Biochemist: The target is a bacterial Sel1 repeat family protein: MMNSFNEAIDPVLLCKVSCGDIPATVELGEIFYQQQRYGFATSLFRLASKQGDQKATERLADIDRLIYSHKTEQEG

The starting binder is a nanobody, numbered sequentially: QVQLVETGGGLVQPGGSLRLSCTASGFTFSNSFSNWVRQAPGKGLEWLSGIFVELGSTYYADSVKGRFTISRDNAKNTLYLQMNSLQPDDTAVYFCAKIDLPSDENYYEGGERIWGQGTQVTVSS

The two are predicted to dock like this:
């Protein structure tokens, strides 16, 4: 059976995210980050970063750099 | 000011059906990961179903697959859970919950988790 990109998300992961599990929230954020869905990724990384997760905080900075680079390119 | 309100709970006989609604006020459901979760008496939270509203993708726990259907009506700002073939083990408080997911141009909003107050579903003869 061919799995679409969205159909590959494990329901166990979604269960954990829905219940507030921080490692699961970071993992889902990473899936969206790799899909270049940075809006979705930012939301999930913010949830985790508020609770002190260092990987989420680092990813938020990565996304900020991507946005800043795009913004500078548009203005320049 | 931002709230989710669940309705549609009540008493139903085994084998019956109910449709739960979750209406957002103060924001829209679009651009969210929205979920139904339940808590039976004396038990922990059990995730039932979720939908990525923008993507249209839906997901179900094995325990409810085939009996429950998640859907939405963006015009009414409402999330639904259609529950069929209800059994006494489905007795619980049912919550809707969402995570705001910002759009491509809205990196400064989102990242909030919002829960409703819950609605009681009782399945009993």
């Amino acid at each position: 059976m061919m799995n679409s990109f969205n159909e590959a998300i494990d329901p166990v992961l979604l269960c954990k995210v829905s219940c507030g599990d921080i490692p699961a929230t970071v993992e889902l954020g990473e899936i969206f980050y790799q899909q270049q869905r940075y809006g979705f990724a930012t939301s999930l990384f913010r949830l985790a970063s508020k609770q002190g997760d260092q990987k989420a905080t680092e990813r938020l900075a990565d996304i900020d750099r991507l946005i800043y680079s795009h913004k500078t390119e548009q203005e320049g | 000011q931002v709230q989710l309100v669940e309705t549609g709970g009540g008493l139903v006989q085994p084998g019956g059906s109910l449709r739960l609604s979750c209406t957002a006020s103060g924001f829209t459901f679009s651009n969210s990961f929205s979920n139904w979760v339940r808590q039976a008496p004396g038990k922990g939270l059990e995730w039932l179903s979720g939908i990525f509203v923008e993507l249209g993708s839906t997901y179900y726990a094995d325990s409810v697959k085939g009996r429950f259907t998640i859907s939405r009506d963006n015009a009414k700002n409402t999330l639904y859970l259609q529950m069929n073939s209800l059994q006494p083990d489905d007795t619980a408080v049912y919550f809707c919950a969402k995570i705001d997911l910002p759009s491509d141009e809205n990196y400064y909003e989102g990242g909030e988790r919002i829960w409703g107050q819950g609605t009681q579903v009782t399945v009993s003869s």

Structural biologist: All structures and effects on binding here are computed predictions, not laboratory measurements.

Biochemist: Binder Y107, in CDR3, rests against target Y38, G39 and I67, and its backbone hydrogen-bonds to R46. How does Y to L at position 107 affect binding strength?

Structural biologist: Predicted strength is essentially unaffected, so the start remains the running best. Leucine keeps those contacts except target G39, suggesting the aromatic ring is dispensable.

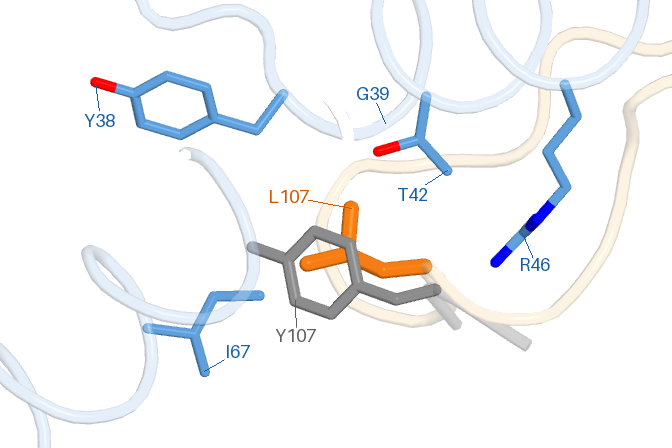
Y to L at position 107, with the old side chain gray, the new orange, and target Y38, G39, R46 and I67 blue. The close-ups each come from a single predicted structure, whose polar contacts are dashed; the text goes by what most predictions agree on, which may be fewer bonds.

Biochemist: In CDR3, binder S103 grazes target G39, and binder E112 grazes target L47 and K50. Does S to R at position 103, with E to D at position 112, favour or disfavour binding?

Structural biologist: Neither, in the prediction, so both are dropped. The aspartate forms a salt bridge with target K50, perhaps offset by lost binder contacts with target Y38, G39 and R46.

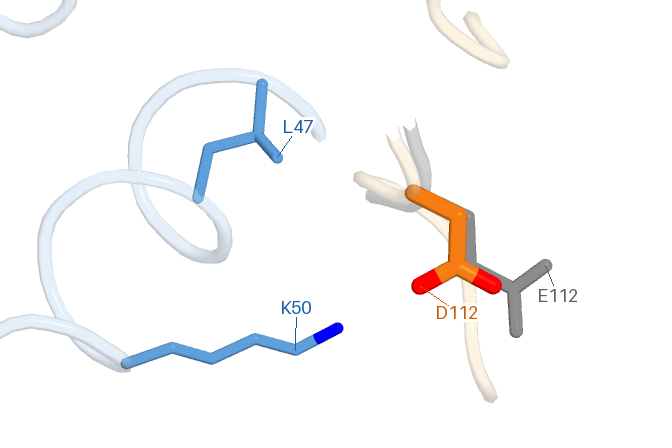
E to D at position 112, beside target L47 and K50.

Biochemist: Binder Y108 only brushes target R46. Does the variant with Y to E at position 108 outperform the running best?

Structural biologist: No, they are predicted to perform alike. Despite its complementary charge, glutamate also only brushes target R46.

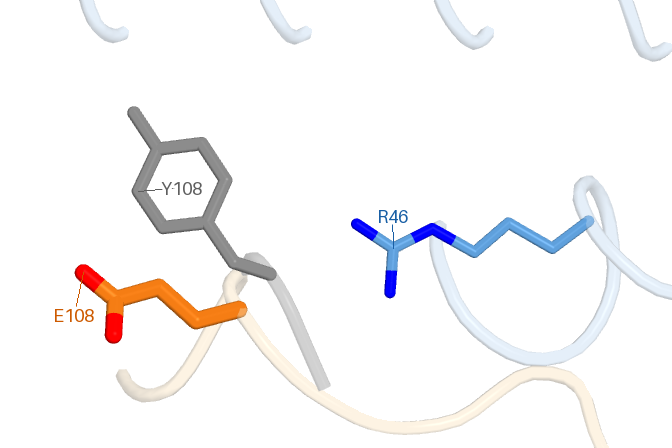
Y to E at position 108, beside target R46.

Biochemist: Binder R113, in CDR3, hydrogen-bonds to the backbone of target V17 and S18. What is the impact of R to Q at position 113?

Structural biologist: Computed binding strength hardly changes, and arginine stays. Glutamine keeps the bond to target S18, so a neutral hydrogen-bond donor may suffice.

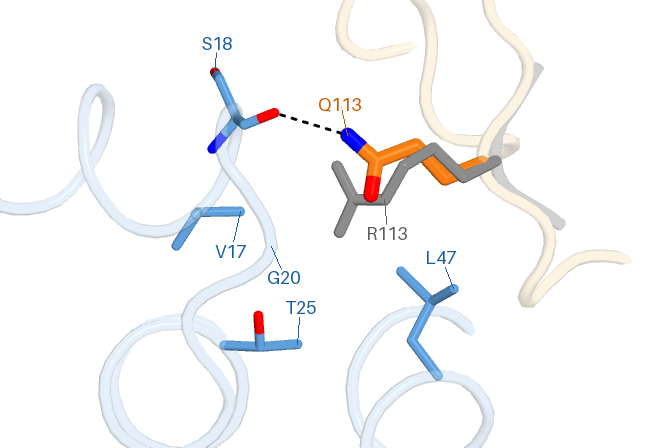
R to Q at position 113, near target V17, S18 and L47.

Biochemist: Binder F33, in CDR1, lies against target L14, while binder E54, in CDR2, skims target F40. Does F to N at position 33, with E to V at position 54, favour or disfavour binding?

Structural biologist: The pair strongly disfavours predicted binding, and the binder cannot be placed reliably. Losing hydrophobic cover for target L14 is a plausible cause, but neither edit is tested alone.

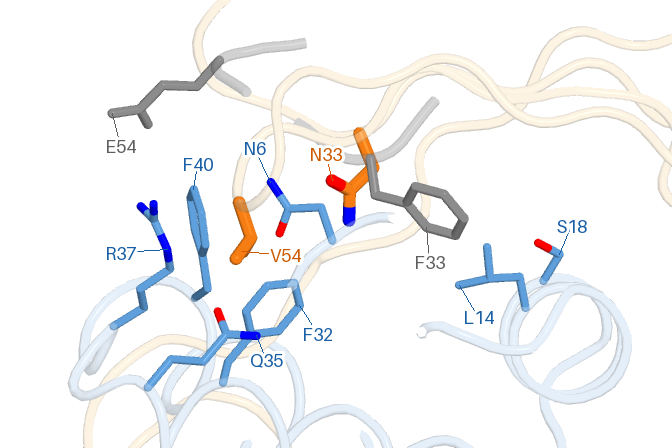
F to N at position 33 and E to V at position 54, overlaid on the earlier pose near target L14 and F40.

Biochemist: Binder F52, in CDR2, nestles against target L14 and F32. Does F to N at position 52 outperform the running best?

Structural biologist: No, it is predicted to underperform, with no dependable pose. Small, polar asparagine probably cannot replace a ring on this hydrophobic patch.

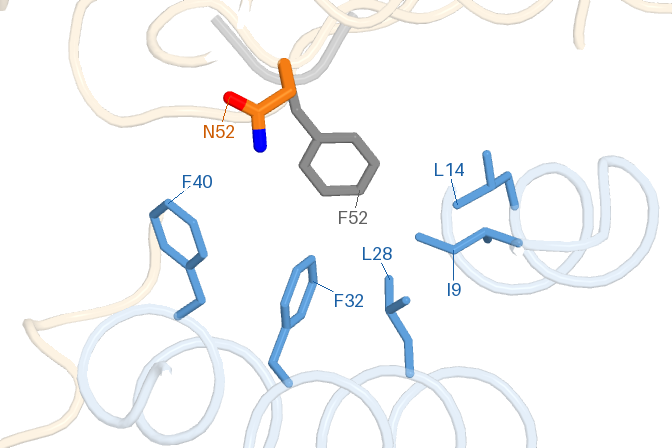
F to N at position 52, overlaid on the earlier pose near target L14 and F32.

Biochemist: Returning to binder R113 and its bonds to target V17 and S18, what does R to V at position 113 do to binding strength?

Structural biologist: Predicted strength decreases, and the placement is uncertain. Unlike arginine and glutamine, valine has no side-chain donor for the target backbone, which may explain the difference.

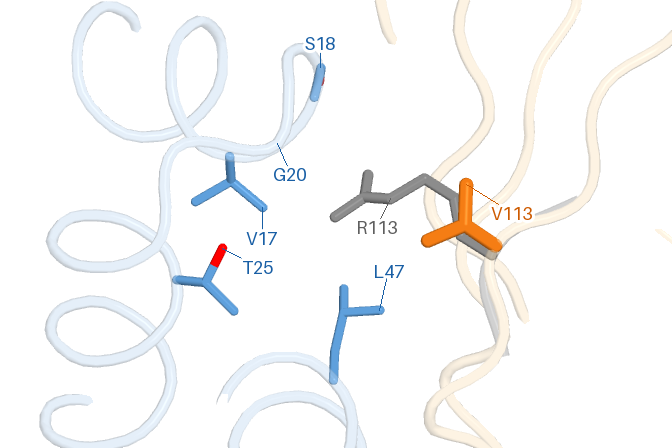
R to V at position 113, near target V17 and S18.

Biochemist: In CDR3, the backbone of binder D100 bonds to target S43, while binder Y107 meets target Y38, G39, R46 and I67. Does D to L at position 100, with Y to V at position 107, favour or disfavour binding?

Structural biologist: It favours predicted binding and becomes the running best. Both positions keep their backbone bonds, valine fits against target Y38, T42 and I67, and binder D104 gains a backbone bond to target Y38. The loop may sit better, though neither edit can be credited separately.

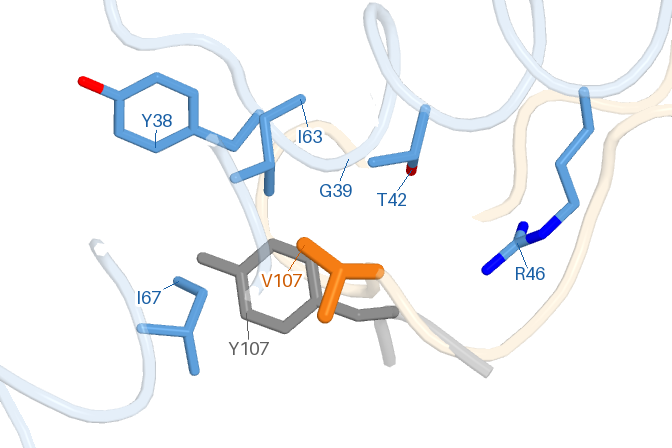
Y to V at position 107, among target Y38, T42, R46 and I67.

Biochemist: Binder F33 and F52 both cover target L14, the latter also reaching target F32. Does F to S at position 33, with F to L at position 52, outperform the running best?

Structural biologist: No, it is predicted to underperform badly, and no trustworthy pose emerges. This fits a need for large hydrophobic side chains here, without showing which loss matters more.

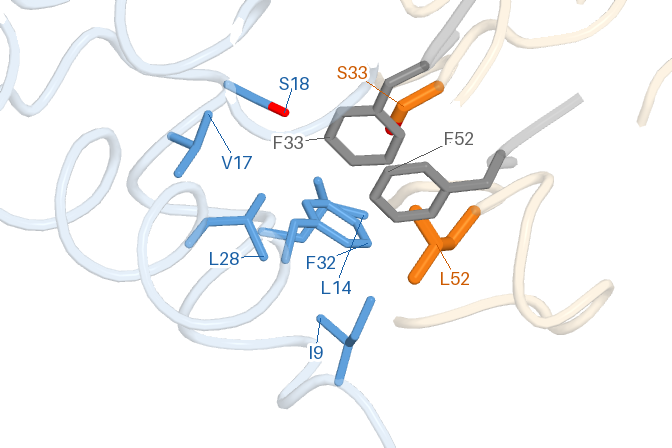
F to S at position 33 and F to L at position 52, near target L14 and F32.

Biochemist: Binder G111, in CDR3, bonds through its backbone to target K50. How does G to V at position 111 affect binding strength?

Structural biologist: Expected strength falls sharply, leaving the pose unresolved. Branched valine may crowd the target helix or resist a backbone shape that glycine adopts easily.

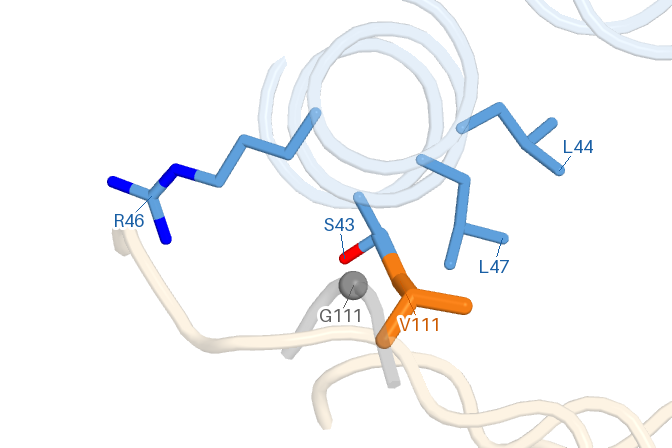
G to V at position 111, near target S43, R46 and L47.

Biochemist: Neighbouring binder G110 lightly touches target S43 and R46. Does G to W at position 110 favour or disfavour binding?

Structural biologist: It disfavours modelled binding. Tryptophan leans on target R46, but the binder loses hydrogen bonds to target S18 and S43 and packing against target L47. The bulk seems to unseat other contacts.

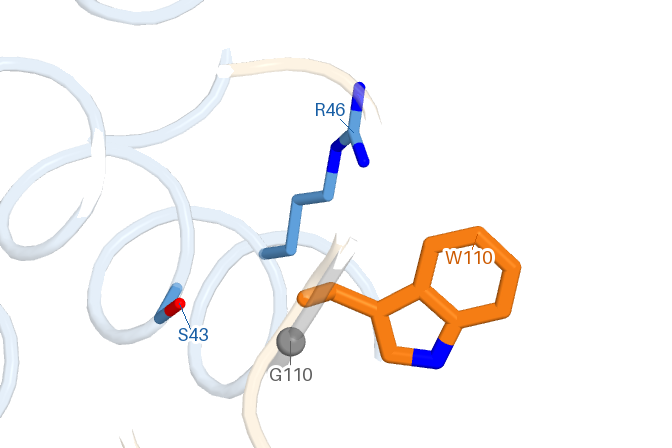
G to W at position 110, beside target S43 and R46.

Biochemist: Binder V107 contacts target Y38, T42 and I67, with a backbone bond to R46. Does V to T at position 107 outperform the running best?

Structural biologist: Yes, it is predicted to, and it is carried forward. Threonine itself only grazes target G39, while binder P102 gains packing against target G39 and F40, and binder Y108 against target Y38. Swapping a methyl for a hydroxyl may rearrange the loop, but a salt bridge to target R37 is also lost, so the contacts do not fully explain the gain.

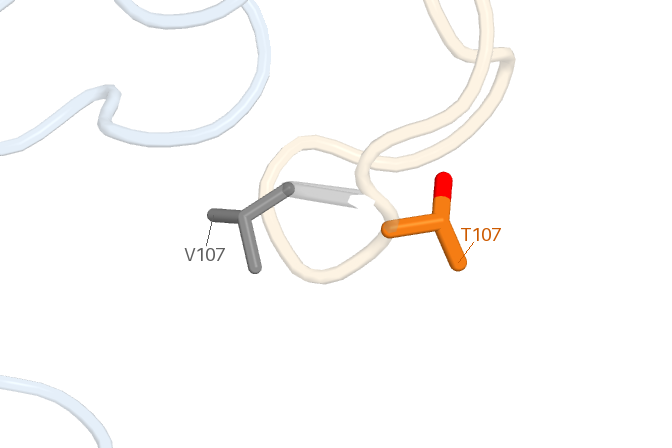
V to T at position 107, with the old binder overlaid on the new pose.

Biochemist: Binder L101, in CDR3, now just skirts target F40, S43 and L44. What is the impact of L to K at position 101?

Structural biologist: Predicted binding strength decreases greatly. Lysine meets target G39 and makes a backbone bond to S43, but binder P102 loses target F40, and binder Y108 loses target Y38. A charge probably suits these hydrophobic surroundings poorly.

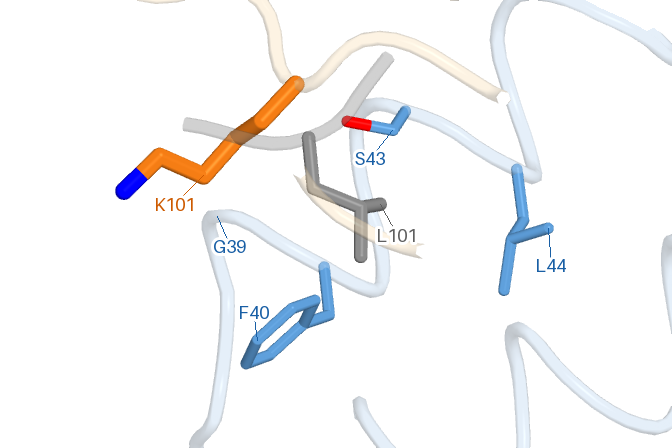
L to K at position 101, near target G39, F40, S43 and L44.

Biochemist: Binder I99, in CDR3, presses on target L47, and binder L101 still skirts target F40, S43 and L44. Does I to E at position 99, with L to I at position 101, favour or disfavour binding?

Structural biologist: It heavily disfavours computed binding, with no reliable placement. Putting a carboxylate against target L47 could be costly, though isoleucine's different branching may contribute.

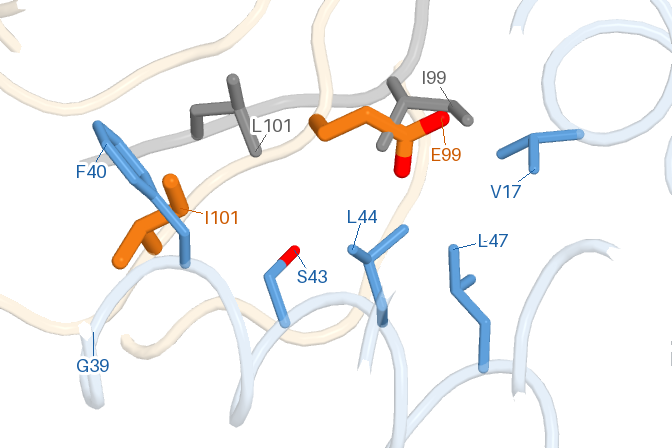
I to E at position 99 and L to I at position 101, near target F40, L44 and L47.

Biochemist: Binder Y108 now lies against target Y38, G39, T42 and I67, with a backbone bond to R46. Binder R113 still bonds to target V17 and S18. Does Y to L at position 108, with R to V at position 113, outperform the running best?

Structural biologist: No, it is predicted to fall far behind. Leucine retains only target T42 and the R46 bond, while valine trades the hydrogen bonds for contact with target L47. That valine edit was unfavourable alone, and reduced packing at 108 may add to the cost.

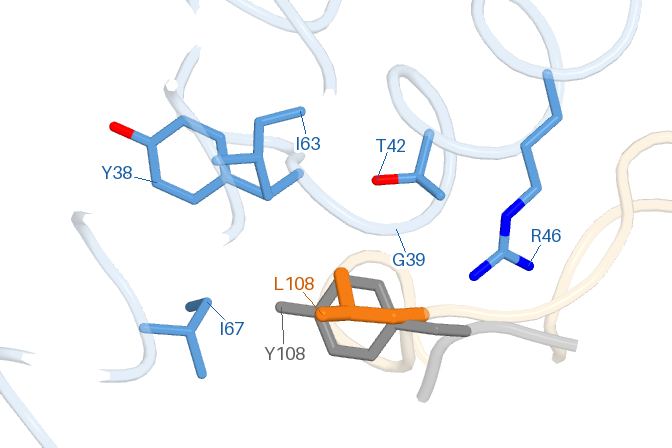
Y to L at position 108, among target Y38, T42, R46 and I67.

Biochemist: Binder P102, in CDR3, sits against target G39 and F40. How does P to G at position 102 affect binding strength?

Structural biologist: Predicted strength increases, making this the running best. Glycine's backbone bonds to target S43, and binder R113 gains contact with target L47, although binder Y108 loses packing. Glycine offers flexibility and an amide hydrogen that proline lacks, and either could help the loop settle.

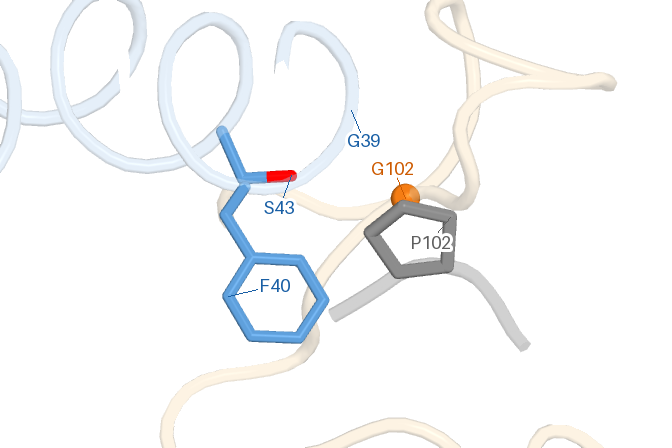
P to G at position 102, beside target G39, F40 and S43.

Biochemist: Binder Y108 is left with its backbone bond to target R46. Does Y to H at position 108 favour or disfavour binding?

Structural biologist: It is predicted to do neither, so tyrosine stays. Histidine keeps that bond, which presumably depends little on the side chain.

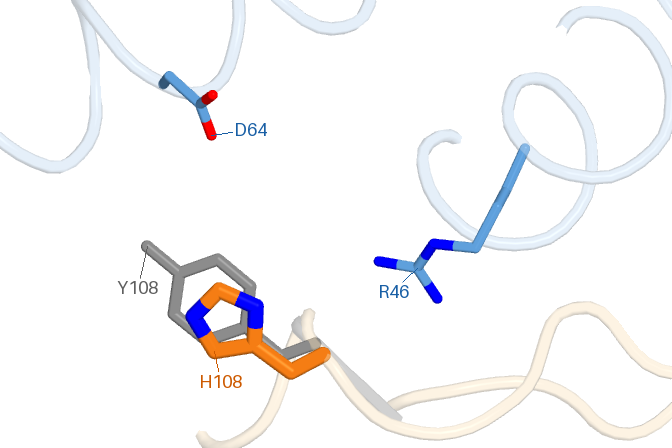
Y to H at position 108, near target R46 and D64.

Biochemist: Which design is best overall?

Structural biologist: It carries D to L at position 100, P to G at position 102 and Y to T at position 107: QVQLVETGGGLVQPGGSLRLSCTASGFTFSNSFSNWVRQAPGKGLEWLSGIFVELGSTYYADSVKGRFTISRDNAKNTLYLQMNSLQPDDTAVYFCAKILLGSDENTYEGGERIWGQGTQVTVSS

Its predicted binding is far better than the start's, with moderate confidence in the interface.

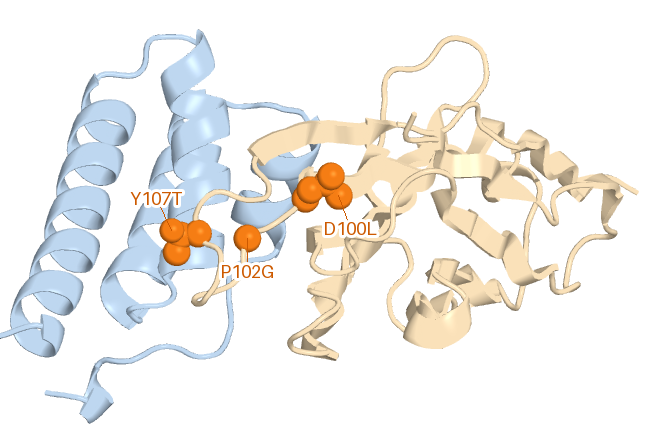
The final complex, with the target pale blue, the binder pale orange and side chains that differ from the start as orange spheres.

Biochemist: What does this target want from a binder?

Structural biologist: The predictions favour hydrophobic cover for target L14, from binder F33, F52 and Y59, and for target L47 and F40, from binder I99 and L101 respectively. Binder N35 and W47 hydrogen-bond to target S18, though no variant tests them.

They also favour a CDR3 whose backbone can bond to target S43, R46 and K50, with glycine at binder positions 102, 110 and 111. Position 113 appears to need a side-chain hydrogen-bond donor. Threonine does best among the residues tried at 107, and in the final model it rests against target Y38 and I67.

The predictions argue against stripping the aromatic patch, adding charge at binder positions 99 or 101, or adding bulk at 110 or 111.